Designing an antibody against a Bacteroides T9SS sorting domain

How does an antibody grip a surface that is mostly charge? The site considered here, on a T9SS type A sorting domain-containing protein from Bacteroides, interleaves arginines and lysines with aspartates and glutamates, leaving only a few hydrophobic side chains among them. A charged binder residue that attracts one neighbor may repel the next, while a nonpolar one risks covering groups that are comfortable in water.

The target sequence, which may be one domain of the protein, is: MYLSPNPTKGYCCIEGTDSEKIRDVKIFNLSGKIEREFFSNKFDISNMEKGIYLVQVSTENTRCSLKLVKE

The binder is an antibody Fv, and it starts as: VH: QVQLVESGPALVKPTQTLTLTCSFSGFSLSTDDMDVSWIRQPPGKALEWLALIEEDDDKSYSSSLKTRLTISKDTSKSQVVLTMTNMDPVDTATYYCARAISRRRRPVIIIQLWGRGTLVTVSS VL: QPVLTQPPSASGTPGQRVTISCSGSSSNFGDLVVSWYQQVPGTAPKLLIYGTNTRASGVPDRFSGSKSATSASLAISGLQSEDEADYYCAAAEDSGTLVLVFGGGTKLTVL

Predicted starting complex, target first:
């Protein structure tokens, strides 16, 4: 499971889910505060500040944390 | 381009059953992850959620109206149908069908894309 | 089933920041996913905000959301005359069946 593009200017897609349905996608800043929440494998963070974020992806069977660079 | 269009009678007499059809294009219930919801709005009043049918044919209804409502889908016609029994003048409203996102382990219903609505008047 | 309470009206002048509150009667309100809808008179509603502060496609940055354990807020900065509309919050709950509840709506007047 990985994010593409990364770095992103805003648009991002979650790849490698083995066709599992996305339950939720939570975007955390480095202090652990939730910034956004999505319910799809595709999302757009164009309106977020530049920086490093932690993306928590939950599927039916998996929970994964991925680093996302917003530039 | 995704579109939802409501169709059905503009006028219904008290005690009759209302049947509304939601026709959609630009997506498919059998090939897209797609939930459909019905919402109504009496003139000058607040939005009231009625029902949801999920891609997997799971169904949910307003607690106060569940005995009067039935939602179903026909994927071959790209249609969702709502029936509401025993109509009363207080049921006069604009009825909307809508594309929704729903999740159950964390309860979510988000009404993502609304149809234009159809006014149904219940009058003797 | 949750009850979502909104003020019936709000007002502001162009350029101001206004907020519209949505408070829940449920003890688990902090866990709910709140969404916000705009309805211009005579039109269908449209989605503005969901998932805490996620804007729907095409919604200007001047619309934002926030949420606490007991309430949610929609904020509109740089208020414009076209923002005059009705605003609804909504949240889902599952207490044996999945349901969606709307707030009573807030009529925003731009003076």
């Amino acid at each position: 499971m990985y994010l593409s593009p990364n770095p992103t200017k805003g648009y991002c897609c979650i790849e490698g889910t083995d066709s599992e349905k996305i339950r939720d996608v939570k975007i955390f800043n480095l202090s652990g505060k939730i910034e956004r929440e999505f319910f799809s494998n595709k999302f757009d963070i164009s309106n977020m500040e530049k920086g490093i974020y932690l993306v928590q992806v939950s599927t039916e069977n998996t929970r994964c944390s991925l680093k996302l660079v917003k530039e | 381009q995704v579109q939802l269009v409501e169709s059905g009678p503009a006028l219904v007499k008290p005690t009759q059953t209302l049947t509304l059809t939601c026709s959609f294009s630009g997506f498919s219930l059998s090939t897209d992850d797609m939930d459909v919801s019905w919402i109504r709005q009496p003139p000058g009043k607040a939005l009231e959620w009625l029902a949801l049918i999920e891609e997997d044919d799971d169904k949910s209804y307003s607690s106060s109206l569940k005995t009067r409502l039935t939602i179903s889908k026909d994927t071959s016609k790209s249609q969702v149908v709502l029936t509401m029994t025993n109509m009363d003048p207080v049921d006069t409203a604009t009825y909307y069908c809508a594309r929704a996102i729903s999740r159950r382990r964390r309860p979510v219903i988000i009404i993502q894309l609304w149809g234009r609505g159809t006014l149904v008047t219940v009058s003797s | 089933q949750p009850v979502l309470t909104q003020p019936p009206s709000a007002s502001g002048t162009p350029g101001q920041r206004v907020t519209i509150s949505c408070s829940g009667s449920s003890s688990n309100f902090g866990d709910l996913v709140v969404s916000w809808y705009q309805q211009v008179p005579g039109t269908a509603p449209k989605l503005l905000i969901y998932g805490t502060n996620t804007r729907a496609s095409g919604v200007p940055d001047r619309f934002s959301g926030s949420k606490s354990a007991t309430s949610a807020s929609l904020a509109i900065s740089g208020l414009q005359s076209e923002d005059e509309a009705d605003y609804y919050c909504a949240a889902a709950e599952d207490s044996g069946t999945l349901v969606l509840v709307f707030g009573g709506g807030t009529k925003l007047t731009v003076l």

Residues are numbered sequentially along each chain, without an antibody numbering scheme. Binder residues are marked VH or VL, and unmarked residues belong to the target. Every structure and outcome here is an in silico prediction from a model of the interface, not a measurement.

Each trial edits the parent sequence, meaning the best design so far, and is compared with it. At the outset, the model cannot place the Fv on the target with any confidence.

The first trial is VL V33R, in CDR-L1, and predicted binding is weaker. A small, branched hydrophobic residue becomes a long, positively charged one. Neither version docks reliably, so there are no dependable contacts to explain the difference, and VL Val33 stays.

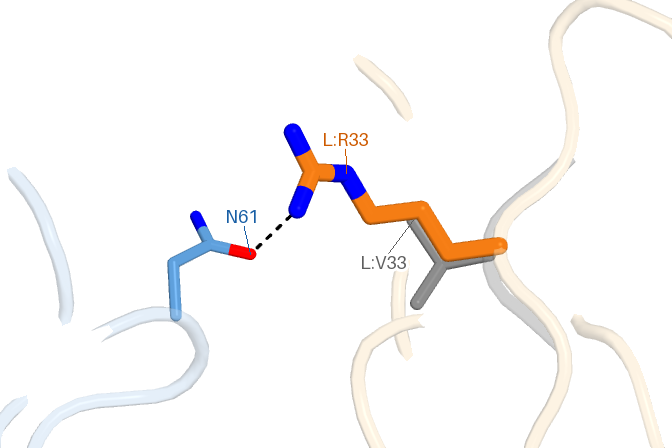
VL V33R near target Asn61, with the old binder laid onto the new pose; in the close-ups, the old side chain is gray, the new one orange and target residues blue. Each close-up shows one of several predicted models, with close polar atoms joined by dashes; the description keeps to bonds found in a majority of the models.

VH R105L, in CDR-H3, leaves predicted affinity about the same. The variant does settle into a defined position, with the leucine against Arg23 and Glu60, whose side chains both have nonpolar stretches behind their charged tips. That brings no clear advantage over the parent sequence, and the edit is not kept.

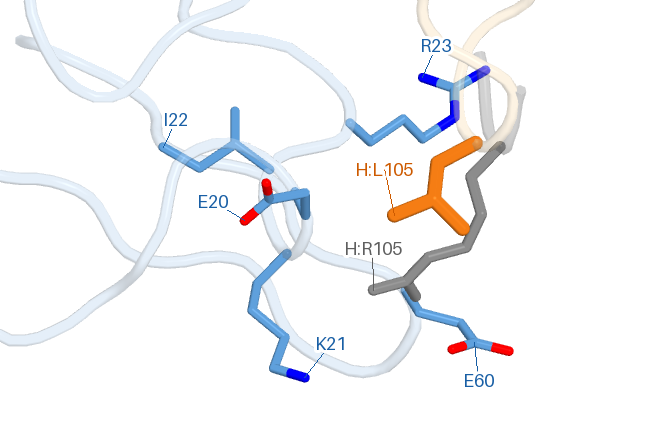
VH R105L with target Lys21, Arg23 and Glu60, the old binder laid onto the new pose.

With VL T54L, in CDR-L2, the modelled interaction gets weaker. The edit gives up a hydroxyl group for a larger, purely hydrocarbon side chain. The placement of the Fv remains uncertain, so the loss cannot be traced to any contact.

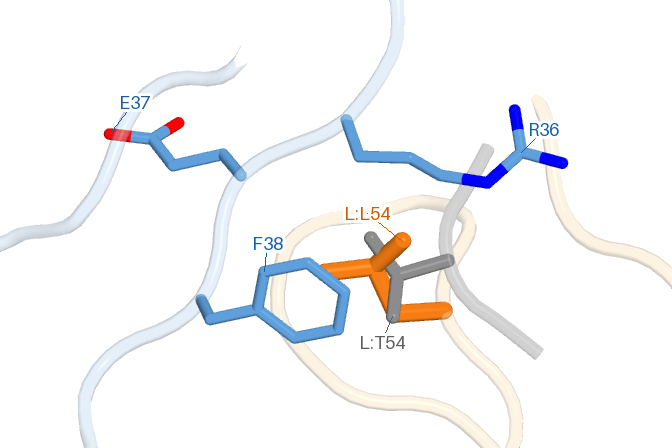
VL T54L beside target Arg36, Glu37 and Phe38.

VH R106F is predicted to diminish binding. An aromatic ring replaces one of a run of arginines in CDR-H3, removing both a charge and a hydrogen bond donor. No trustworthy arrangement of the complex emerges, and the arginine is retained.

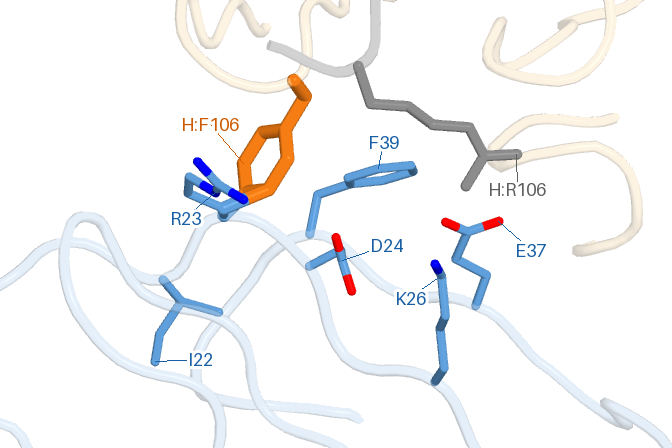
VH R106F among target Arg23, Asp24, Lys26, Glu37 and Phe39.

Next comes VL T54I, which is expected to be a weaker binder than the parent sequence. Isoleucine keeps the branched shape of threonine but, like leucine, lacks its hydroxyl. The two results hint that this position prefers something small or polar, though there is no reliable structure to check that against.

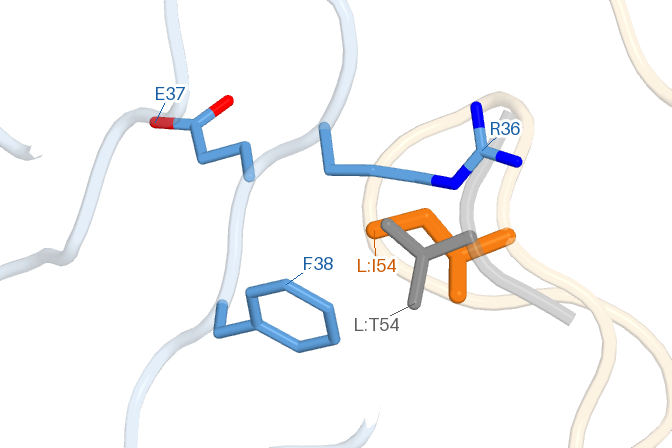
VL T54I next to target Arg36, Glu37 and Phe38.

Predicted affinity decreases with VH R106D, which reverses the charge and shortens the side chain. Docking is again unresolved. Since neither a neutral ring nor an acid matches arginine, its positive charge or its reach may be useful here.

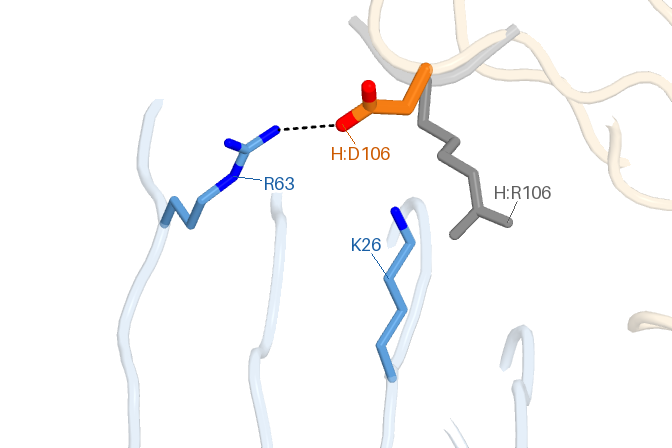
VH R106D with target Lys26 and Arg63, the old binder laid onto the new pose.

For VL G51I, in CDR-L2, predicted binding is weaker. Glycine takes up almost no room and allows backbone angles that a branched residue resists. Either property could matter, but the model still gives no firm placement, and the starting design remains the parent sequence.

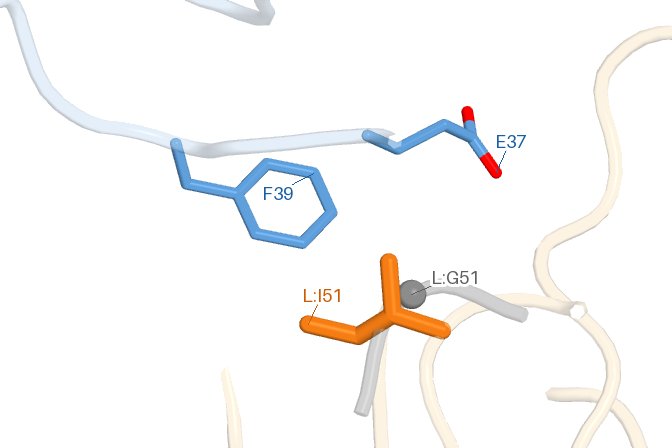
VL G51I near target Glu37 and Phe39.

One position along, VL T52I is predicted to boost binding. The Fv now has a well-defined position on the target, with the new isoleucine resting against Ile34, one of the few hydrophobic residues at this site. Replacing a hydroxyl with hydrocarbon plausibly gives CDR-L2 a nonpolar foothold there. This variant becomes the parent sequence.

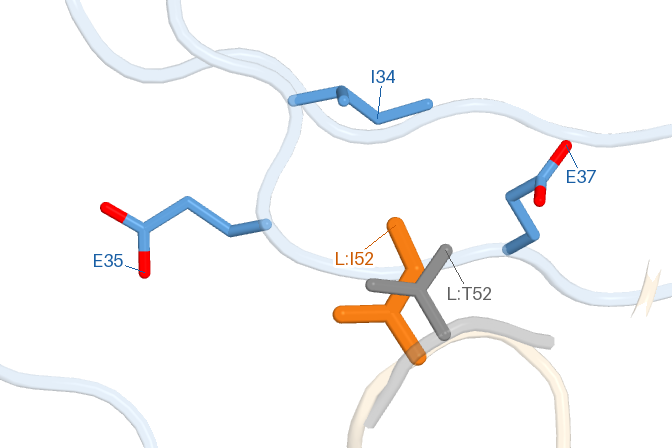
VL T52I with target Ile34, Glu35 and Glu37.

With VH I101F, in CDR-H3, the modelled interaction gets stronger. The isoleucine only grazes Phe39, whereas the phenylalanine packs against it, probably because a broad ring reaches its aromatic partner more easily.

The rest of the loop adjusts too. VH Arg106 takes up contact with Phe39 as VH Ile110 lets go, and VH Arg105 comes to lie against Lys21. Two close approaches of like charges disappear, VH Arg103 with Lys21 and VH Arg105 with Arg23, although a new one appears between VH Arg106 and Arg23. The gain may owe something to these shifts as well as to the ring. The edit is carried forward.

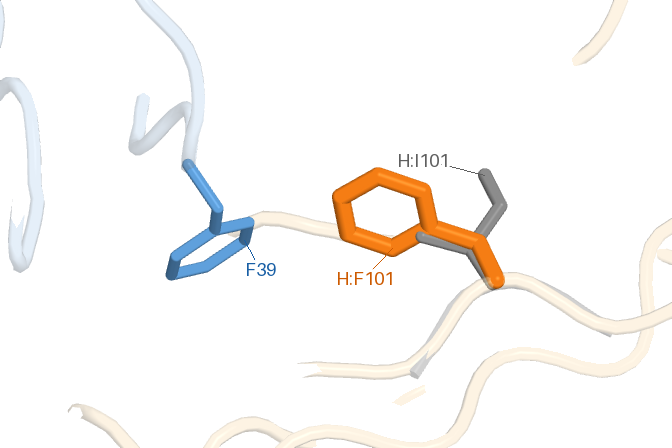
VH I101F with target Phe39, the old binder laid onto the new pose.

VH R105L is now tried on a parent sequence containing VL Ile52 and VH Phe101, and predicted affinity increases. The arginine forms a salt bridge with Glu60, but it also lies against the positively charged Lys21. Leucine gives up the salt bridge and nestles against Arg23 and Glu60, while VH Arg103 gains a hydrogen bond to Ser19.

A neutral side chain may simply suit a spot flanked by both kinds of charge. This same edit makes no clear difference on the starting design, so its value appears to depend on the rest of the interface. It joins the parent sequence.

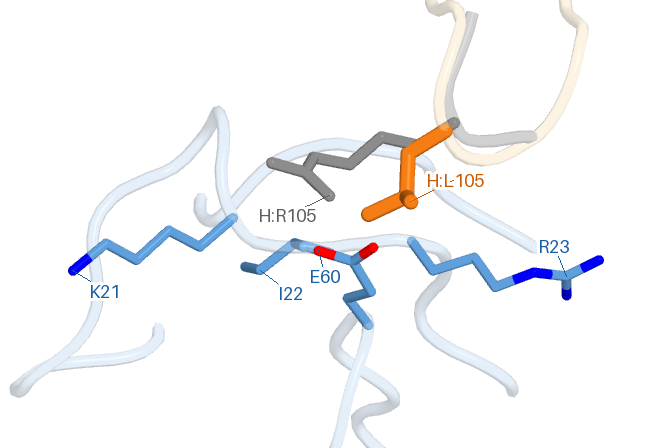
VH R105L among target Lys21, Ile22, Arg23 and Glu60.

VL G51T is expected to be a much weaker binder. In the parent sequence, the glycine backbone forms a hydrogen bond with the backbone of Glu37. Threonine loses that bond and instead presses its side chain against Glu37 and Phe39.

The disturbance spreads: VH Phe101 comes away from Phe39, VH Arg103 trades Ser19 for the backbone of Ile22, and VL Asp31 ends up near the similarly charged Asp24. A likely reading is that even a small side chain holds the two backbones apart. The glycine is kept.

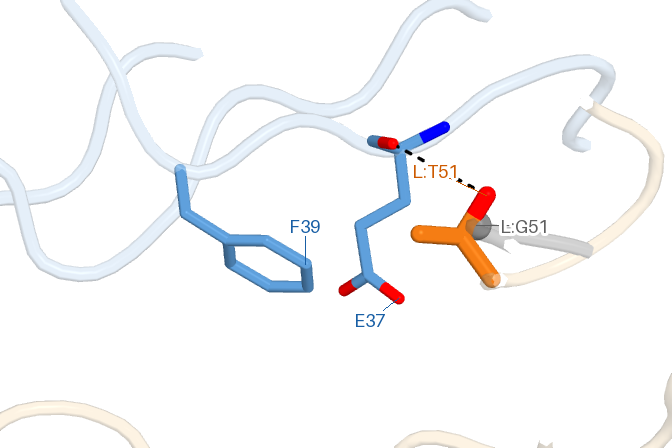
VL G51T beside target Glu37 and Phe39.

Predicted affinity decreases sharply with VH L105G. Where leucine lies against both Arg23 and Glu60, glycine only brushes Arg23. VH Arg103 loses its bond to Ser19, VH Arg106 moves off Arg23, and VH Ile110 returns to Phe39. Glycine is as neutral as leucine, so removing the charge is apparently not enough. The leucine's bulk seems to matter, both as a contact and as a support for the loop.

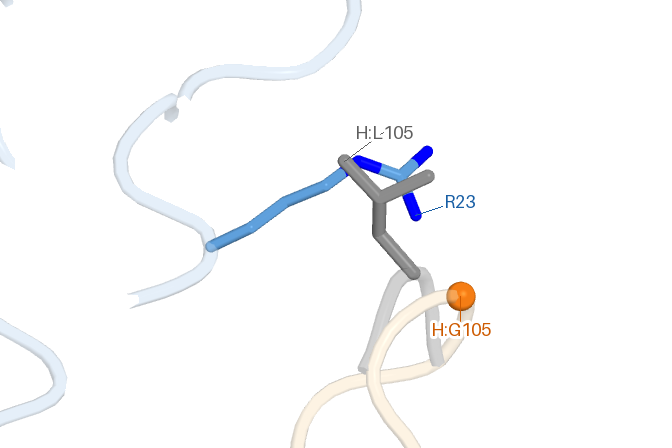
VH L105G near target Arg23, with the old binder laid onto the new pose.

VL G51K makes the modelled interaction far weaker. A lysine might seem a natural partner for Glu37, but the glycine's bond is to that residue's backbone, and the variant no longer docks convincingly. Any attraction between the charges is presumably outweighed by the difficulty of fitting a side chain here.

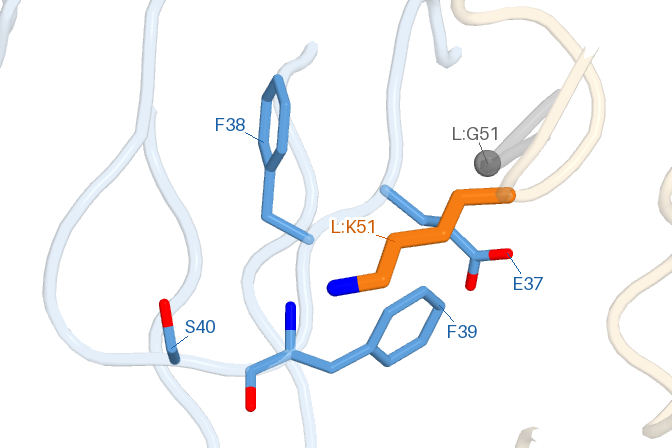
VL G51K with target Glu37, Phe38, Phe39 and Ser40, the variant laid onto the earlier design's pose.

With VH L105F, predicted binding is weaker. The ring touches more of the target than leucine does, adding Lys21, Ile22 and Thr59 to Arg23 and Glu60, yet the hydrogen bond from VH Arg103 to Ser19 is lost. A wider footprint need not be a better fit, and the larger, stiffer side chain may nudge the loop out of place. VH Leu105 stays.

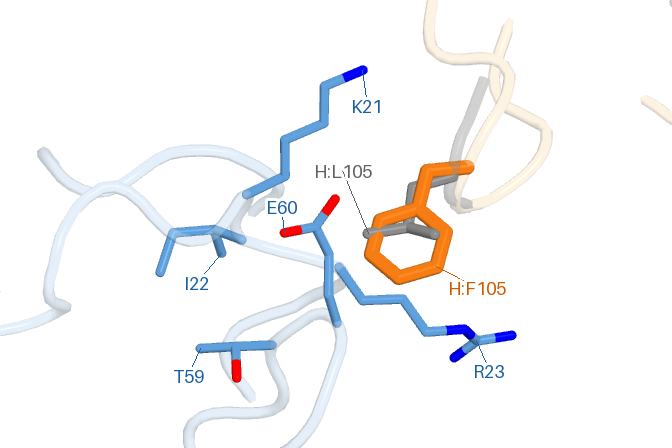
VH L105F among target Lys21, Ile22, Arg23, Thr59 and Glu60.

VL G51N is predicted to diminish binding greatly. Asparagine often tolerates the unusual backbone angles that glycine adopts, but here the model loses its grip on where the Fv sits, and the bond to Glu37 can no longer be assigned. This suggests a shortage of space as well as any need for flexibility.

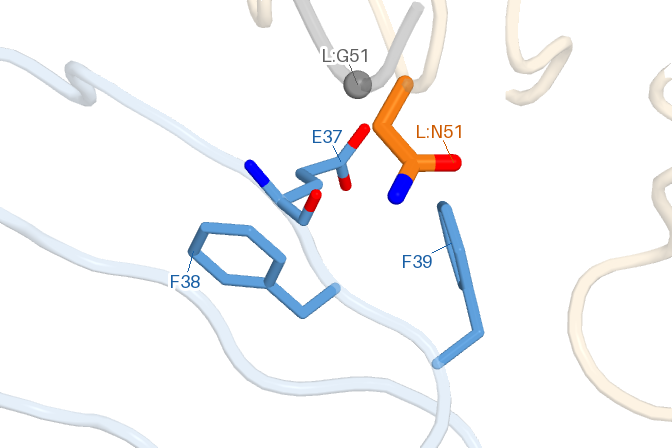
VL G51N with target Glu37, Phe38 and Phe39, the variant laid onto the earlier design's pose.

For VL V33I, predicted affinity decreases steeply. Both valine and isoleucine contact Phe39, but with the extra carbon in place, VH Val108 no longer does. Residues from both chains gather around this ring, so enlarging one may crowd out another, which would also fit the earlier result with arginine. The contacts only partly explain so large an effect from so small an edit, and valine is retained.

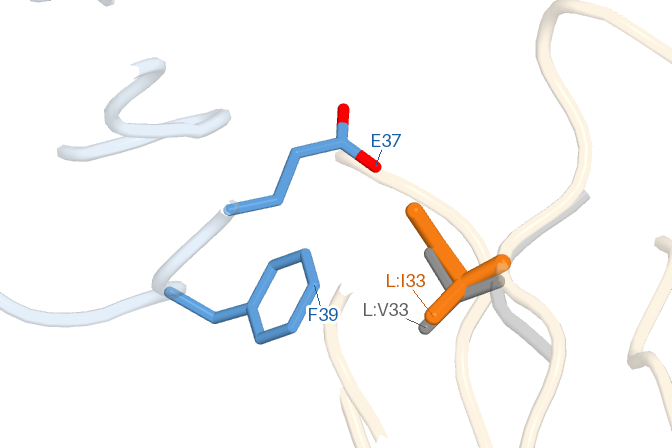
VL V33I beside target Glu37 and Phe39.

VL I52T restores the starting residue, and predicted binding is much weaker. Isoleucine leans on Ile34 and Glu37, while threonine loses Ile34 and hardly reaches Glu37. Its neighbors suffer too: VL Gly51 loses its backbone bond to Glu37, and VL Asn53 loses both its hydrogen bond and its packing with Arg36.

VL Thr54 picks up a hydrogen bond to the Glu37 backbone and a contact with Phe38, but these do not compensate. The isoleucine appears to hold CDR-L2 in register along the target strand, and it remains in the parent sequence.

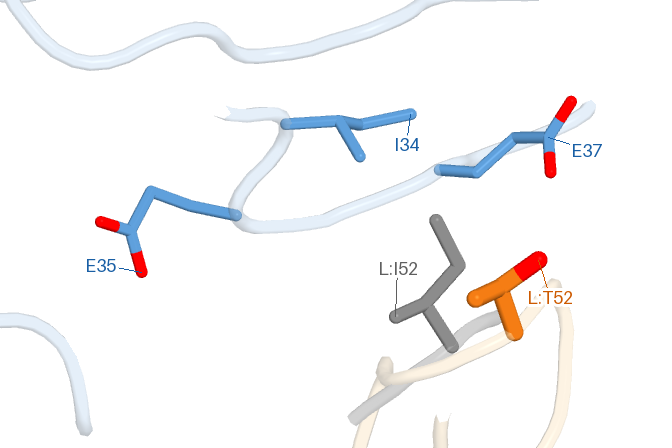
VL I52T with target Ile34, Glu35 and Glu37.

With VL G51Q, the modelled interaction gets much weaker. Glutamine is neutral, flexible and able to form hydrogen bonds, yet the defined complex built around the glycine gives way to an uncertain one. Hydrophobic, polar and positively charged replacements all fall short at this position, which points to the absence of a side chain as the feature that counts.

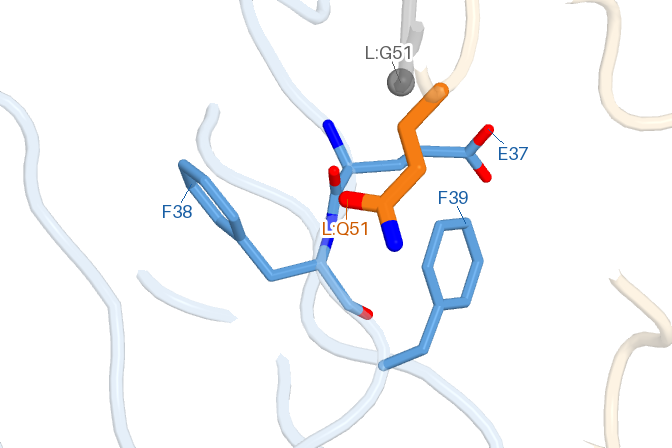
VL G51Q with target Glu37, Phe38 and Phe39, the variant laid onto the earlier design's pose.

The best design overall carries VL T52I and VH I101F/R105L. It is expected to be a far stronger binder than the starting Fv, and its interface is predicted with confidence.

Its sequence is: VH: QVQLVESGPALVKPTQTLTLTCSFSGFSLSTDDMDVSWIRQPPGKALEWLALIEEDDDKSYSSSLKTRLTISKDTSKSQVVLTMTNMDPVDTATYYCARAFSRRLRPVIIIQLWGRGTLVTVSS VL: QPVLTQPPSASGTPGQRVTISCSGSSSNFGDLVVSWYQQVPGTAPKLLIYGINTRASGVPDRFSGSKSATSASLAISGLQSEDEADYYCAAAEDSGTLVLVFGGGTKLTVL

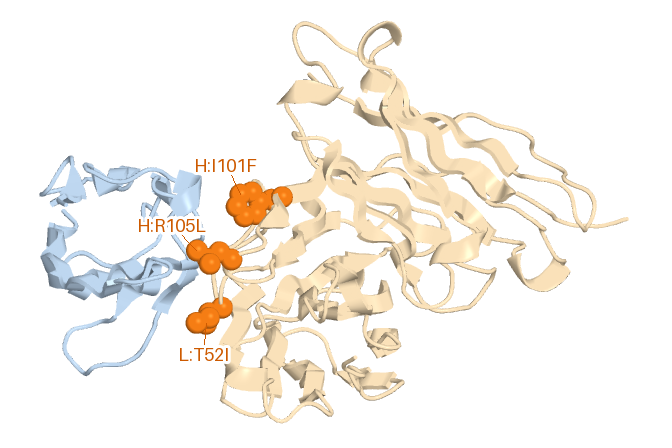
The whole final complex, with the target pale blue, the binder pale orange and the side chains that differ from the start shown as orange spheres.

What this target wants, according to the predictions, is well-fitted nonpolar contact with charges placed around it. Phe39 is the hub, enclosed by VH Phe101, Arg103, Arg106 and Val108 together with VL Val33. The predictions favor an aromatic ring at VH 101 and the compact valine at VL 33, where even isoleucine seems too large.

Along the strand holding Arg36 and Glu37, they favor glycine at VL 51 for the backbone hydrogen bond and a hydrophobic isoleucine at VL 52 to reach Ile34, with VL Asn53 bonding to Arg36. Against Arg23 and Glu60, the preferred residue at VH 105 is a neutral one of medium size, with leucine ahead of arginine, glycine and phenylalanine once the other edits are present.

Polar contacts complete the modelled interface. VH Arg106 forms salt bridges with Asp24 and Glu37 despite lying near Arg23 and Lys26, VL Asp31 pairs with Arg23, and VH Arg103 hydrogen bonds to Ser19 and the Phe39 backbone. The predictions argue against any of the tested side chains at VL 51, extra bulk at VL 33 and a return to threonine at VL 52. More tentatively, since those edits are tried only on an uncertainly docked design, they also disfavor replacing VH Arg106 or making VL Thr54 hydrophobic.